The target was acylphosphatase from a Chloroflexota bacterium.

Target sequence: MKIVSILINGKVQGVGFRAFVLGCANSRGLIGWVKNLRDGRVNIVAGGSEHDLDVFLAAVKSGPPGSKVNHIIVDEVQYDERLNNGLQNFVVVGR

Starting nanobody, numbered sequentially along the chain: EVQLVESGGGVVQPGGSLRLSCVASRIDYTLLIMAWYRQTPGNQRDWLATIGFLGTTNYADSVKGRFTVSRDNAKNTVYLQMNSLRPEDTALYYCRDIIDEYWGQGTLVTVSS

Here is the predicted structure of the unmutated complex.
Amino acid sequence: MKIVSILINGKVQGVGFRAFVLGCANSRGLIGWVKNLRDGRVNIVAGGSEHDLDVFLAAVKSGPPGSKVNHIIVDEVQYDERLNNGLQNFVVVGR
Amino acid sequence: EVQLVESGGGVVQPGGSLRLSCVASRIDYTLLIMAWYRQTPGNQRDWLATIGFLGTTNYADSVKGRFTVSRDNAKNTVYLQMNSLRPEDTALYYCRDIIDEYWGQGTLVTVSS
């Protein structure tokens, strides 16, 4: 299992972005979460296969209608306690 | 605005090798799904290879076994290793951001005896 941390800047809050991410993650069986940050960015942590994550990354960068992804920072994460200790689904965190 | 910058082109003899590099102009723009193309005068750009952020690759039949696409995510750089070069590989080589559809300016590869 590979884990990526994603930070997204742009028109990404208030446009259905987190619901879009949840749908993309579920269609690939990914585990993890997505949340809005106070500074207007979106943060995602996602775990899955290399192939499923690459498909997911492309979809997230495209975003839903009405969004705009201006910048995206992706890092591979070696370990995440929640993902490695049995998180079984993908969830939206917060409001 | 993001710009892609290719480098590593040059003149090489048949049978030789070159490694091309592609970088983004901004540090806050991770290269995700990226592709290499080439173009000869008067023709369309031909797709050669694609690479995802986690290393998923695909190749055109014309270059399988001779060209290898790779990346170094710590440097946010994508590479094209070209081996066993032939005169017909002479072209302008481009990297492309597949999602946002950016092109680089190209780097010239000339294979000549």

All structures and all gains or losses in binding described here were computed, and none was confirmed by measurement.

The first step made the edit L32G in the binder's CDR1, and the variant was predicted to bind worse than the starting design. The leucine had rested against target K61, I72 and V74, whereas the glycine variant could not be placed reliably on the target. Glycine has no side chain and loosens the backbone, so lost packing and a more mobile loop were both plausible causes.

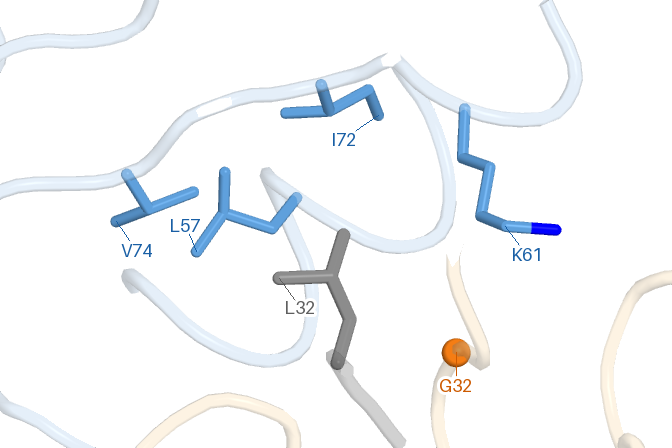
L32G is shown near target L57, K61, I72 and V74, with the old side chain in gray, the new residue in orange and the target's residues in blue. The close-ups each come from a single predicted structure, whose polar contacts are dashed; the discussion ignores those that don't recur across predictions.

The next step paired L32W with I99V, again on the starting design, and predicted affinity fell. Binder L32 and I99 had both touched target K61, with I99 also reaching target A58. No dependable binding pose remained. Tryptophan may have been too bulky or valine too short, but the two effects could not be separated.

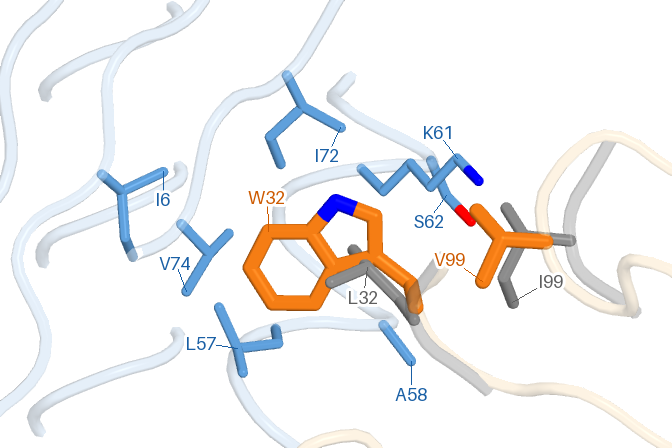
L32W and I99V are overlaid on the earlier pose, near target A58, K61, I72 and V74.

With L54K in CDR2, the modelled interaction got weaker. The leucine had lain against target V4, E50 and L53, its backbone hydrogen-bonded to target D54. The variant's placement was uncertain. Although lysine could in principle pair with target E50, its charge probably suited the nonpolar part of this patch poorly.

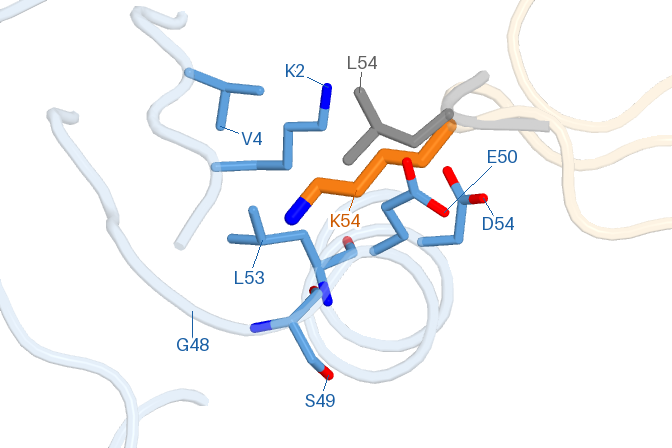
L54K is overlaid on the earlier pose, near target V4, E50, L53 and D54.

The combination of F53L and L54S was inferior to the starting design by the score. Binder F53 had covered target L57 and V74, next to the patch occupied by binder L54. With both side chains shortened, no clear pose emerged, perhaps because too little hydrophobic surface was left.

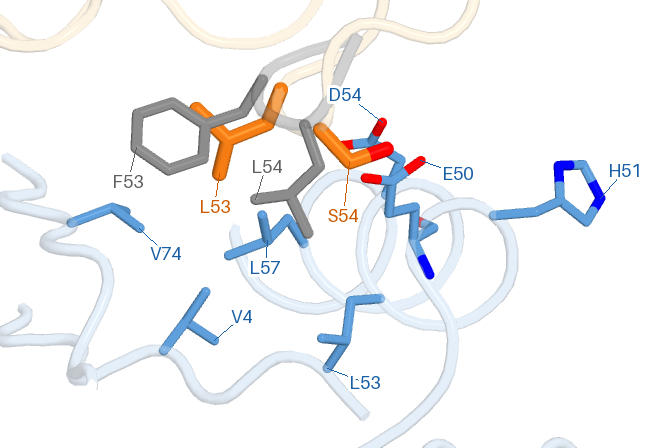
F53L and L54S are overlaid on the earlier pose, near target V4, L53, D54, L57 and V74.

Next came Y29S in CDR1, and predicted affinity rose sharply. The tyrosine had leaned on target K61 and hydrogen-bonded to it, while serine bonded instead to the backbone of target I72, in a strand. Binder D28 and G55 gained hydrogen bonds to target H71 and D54, respectively, and binder L32 exchanged target I72 and V74 for L57. The small polar residue seemed to let the loops settle differently. Y29S was carried forward in the best design so far.

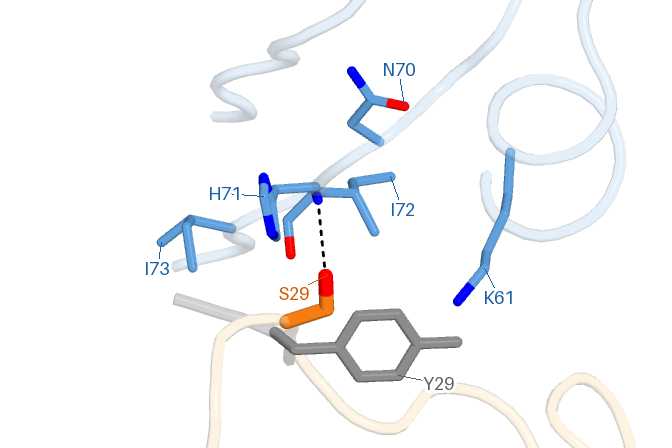
Y29S is shown with target K61, N70, H71, I72 and I73.

On that background, F53W with D100H was predicted to bind far worse. Tryptophan kept the phenylalanine's contacts with target D54, L57 and V74, but histidine only grazed target K61, where the aspartate had formed a salt bridge. Hydrogen bonds from binder D28 and T30 also shifted. The lost charge pair was the likelier cause, though neither edit was tested alone.

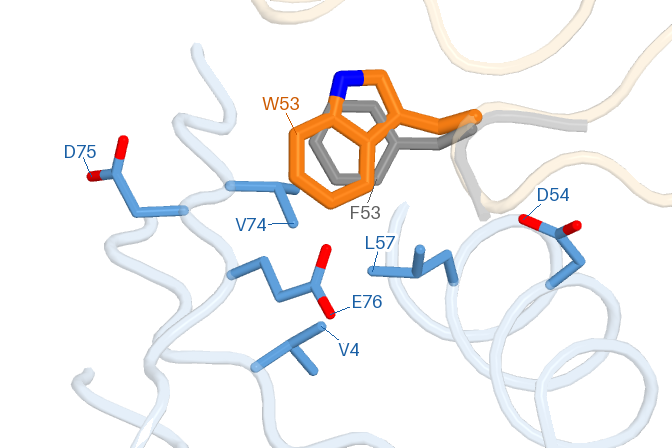
F53W is shown with target D54, L57, V74 and E76.

The edit T56I in CDR2 made the modelled interaction much weaker. Threonine had bonded to target D54 through both its backbone and its hydroxyl. Isoleucine kept the backbone bond and added contact with target E50, but had no hydroxyl to offer, and binder G55 lost its bond to target D54 as well. Extra packing apparently could not replace hydrogen bonds around this carboxylate.

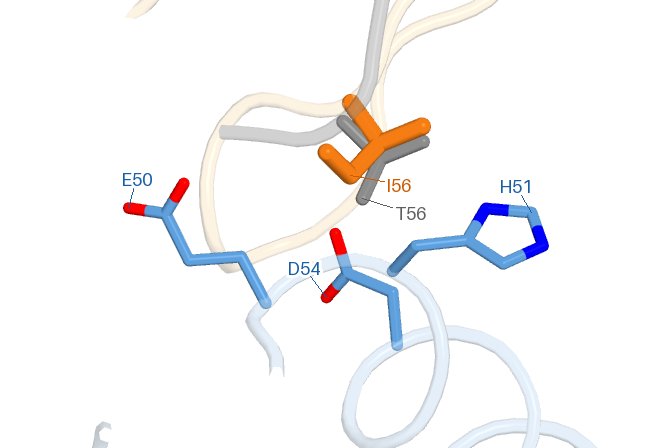
T56I is shown with target E50, H51 and D54.

A step combining S29Y with D100F was far inferior by the score. It removed the serine that bonded to target I72 and the aspartate that paired with target K61, leaving no trustworthy pose. Tyrosine had already fared much worse than serine here, so the phenylalanine's share was unclear.

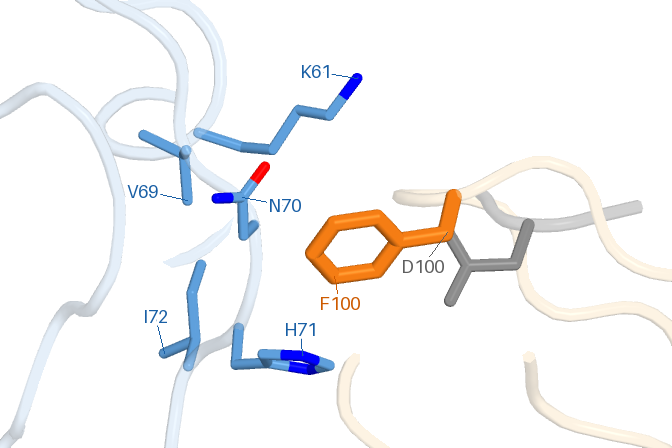
D100F is shown with target K61, V69, N70, H71 and I72.

After T30S in CDR1, predicted affinity fell steeply. Threonine had joined the target strand through a backbone-to-backbone hydrogen bond with I72, while bonding to the backbone of target V74 and packing against that residue. The variant's position could not be established. Serine keeps the hydroxyl, which suggested that threonine's methyl group mattered, either for packing or for orienting the hydroxyl.

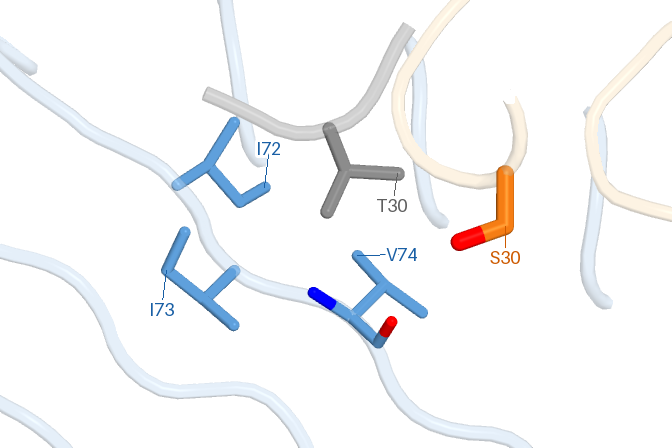
T30S is overlaid on the earlier pose, near target I72, I73 and V74.

The S29L variant was predicted to bind much worse than the best design so far. Leucine could not supply serine's hydrogen bond to the backbone of target I72, and the complex was poorly defined. Together with the tyrosine result, this pointed to a preference for a small hydrogen-bonding side chain.

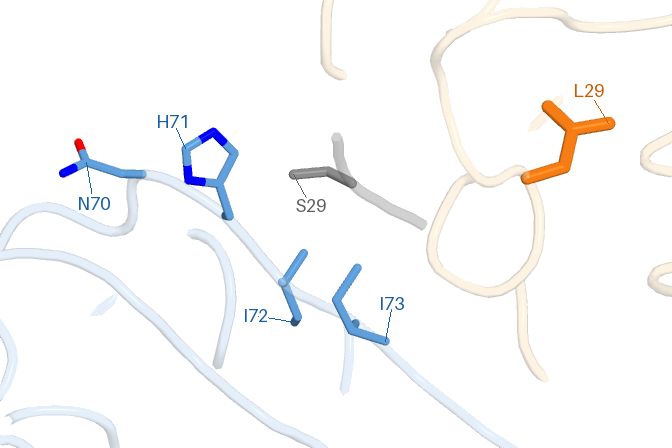
S29L is overlaid on the earlier pose, near target N70, H71, I72 and I73.

The following step tried L54T, and the modelled interaction got far weaker. Leucine had spanned target V4, E50, L53 and D54, whereas threonine gave no reliable arrangement. As with lysine, and with serine in the earlier pair, a more polar residue seemed a poor substitute for leucine's hydrocarbon.

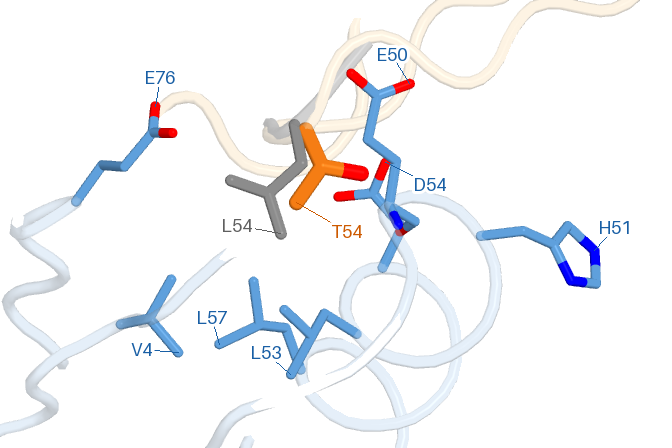
L54T is overlaid on the earlier pose, near target V4, E50, L53 and D54.

With G52N in CDR2, the design was far inferior by the score. Glycine had only brushed target D54, and the variant had no settled pose, so contacts did not explain the loss. There may have been no room for a side chain, or the loop may have needed glycine's backbone freedom.

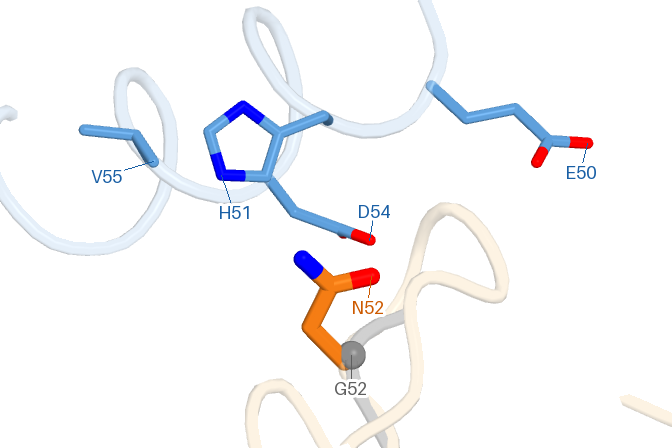
G52N is overlaid on the earlier pose, near target E50, H51, D54 and V55.

The edit F53S brought a large fall in predicted affinity. The aromatic ring had bridged target L57, in a helix, and target V74, in a strand. Serine was presumably too small and polar to cover them, and the binder could no longer be positioned with confidence.

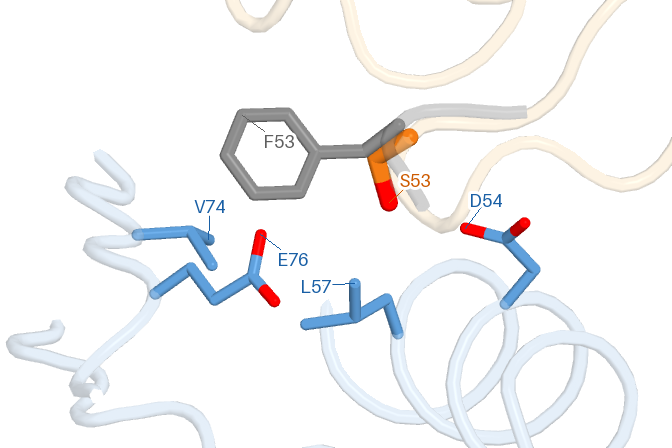
F53S is overlaid on the earlier pose, near target D54, L57, V74 and E76.

Together, L32F and F53M gave a variant predicted to bind far worse. Both original residues had touched target L57, and their replacements yielded no credible pose. Since both new side chains were hydrophobic too, shape probably mattered here, although neither edit could be singled out.

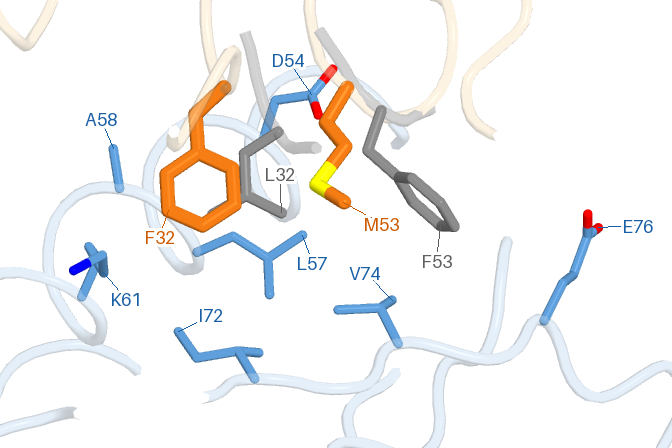
L32F and F53M are shown with target D54, L57, K61, I72 and V74.

When S29Y was paired with I98T, the modelled interaction got much weaker. Binder S29 had bonded to target I72, while binder I98 had made no lasting contact with the target. The variant's pose was unresolved. Restoring tyrosine was the likelier cause, but an indirect effect of I98T remained possible.

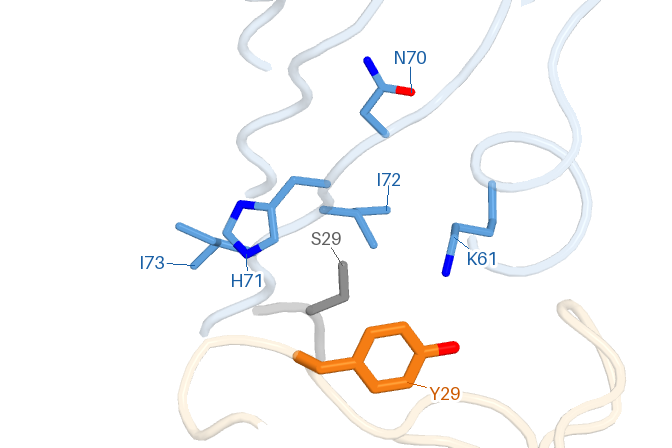
S29Y is shown with target K61, N70, H71, I72 and I73.

The next step made I99L in CDR3, which was superior by the score. Leucine sat against target A58 and K61 just as isoleucine had, so the contacts alone did not explain the gain. Moving the branch point farther from the backbone may have improved the fit against the helix. I99L joined Y29S in the best design so far.

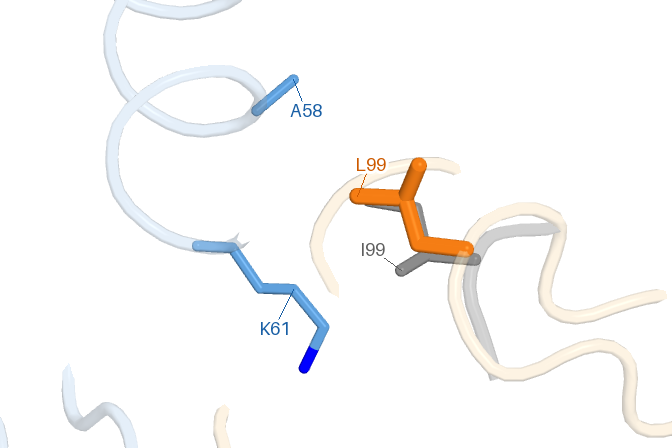
I99L is shown with target A58 and K61.

With D28T and I98V added to that design, predicted affinity rose. The aspartate had rested on target H71, whereas threonine only skimmed target H71 and I73. Neither isoleucine nor valine at binder position 98 touched the target consistently. The contacts offered no clear reason for the gain, and neither edit could be credited alone. Both were kept.

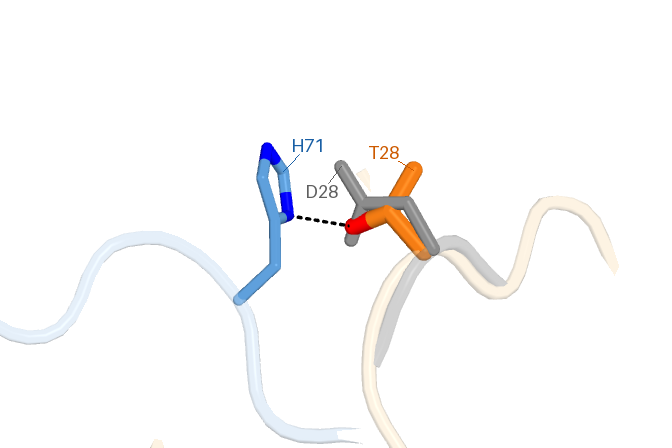
D28T is shown with target H71.

The best design overall carried D28T, Y29S, I98V and I99L. It was predicted to bind far better than the starting nanobody, and its interface was modelled with confidence.

Final sequence: EVQLVESGGGVVQPGGSLRLSCVASRITSTLLIMAWYRQTPGNQRDWLATIGFLGTTNYADSVKGRFTVSRDNAKNTVYLQMNSLRPEDTALYYCRDVLDEYWGQGTLVTVSS

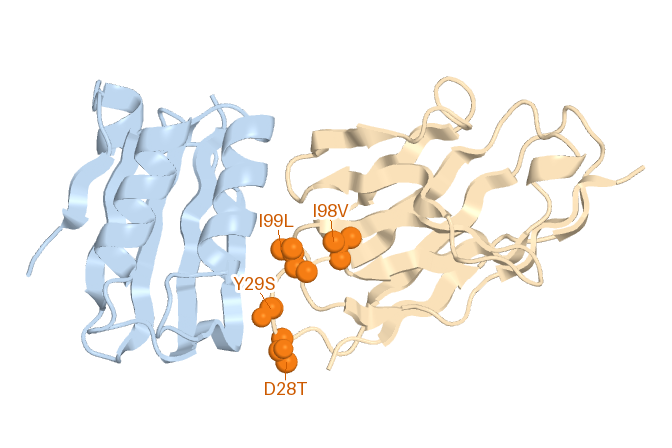
The whole final complex is shown with the target in pale blue, the binder in pale orange and the side chains that differ from the start as orange spheres.

Against this target, the predictions favored a hydrophobic center flanked by specific polar contacts. Along the target strand, they preferred a small hydroxyl residue, binder S29, bonded to the backbone of target I72, and a threonine, binder T30, engaging target I72 and V74. In the center, they favored binder L32 against target L57 and K61, the ring of binder F53 over target L57 and V74, and binder L54 on the patch around target V4 and L53. Along the helix, target D54 was best served by the CDR2 backbone and the hydroxyl of binder T56, while target K61 was best served by packing from binder L99 and, probably, the negative charge of binder D100. Binder T28 and V98 were supported only as a pair.

In the binder, the predictions argued against large side chains at 29, serine at 30, asparagine in place of G52, loss of the hydroxyl at 56, and small or polar replacements within the hydrophobic center at 32, 53 and 54. Aromatic residues at 32 and loss of the acid at 100 also looked unfavorable, though that evidence came only from combined edits.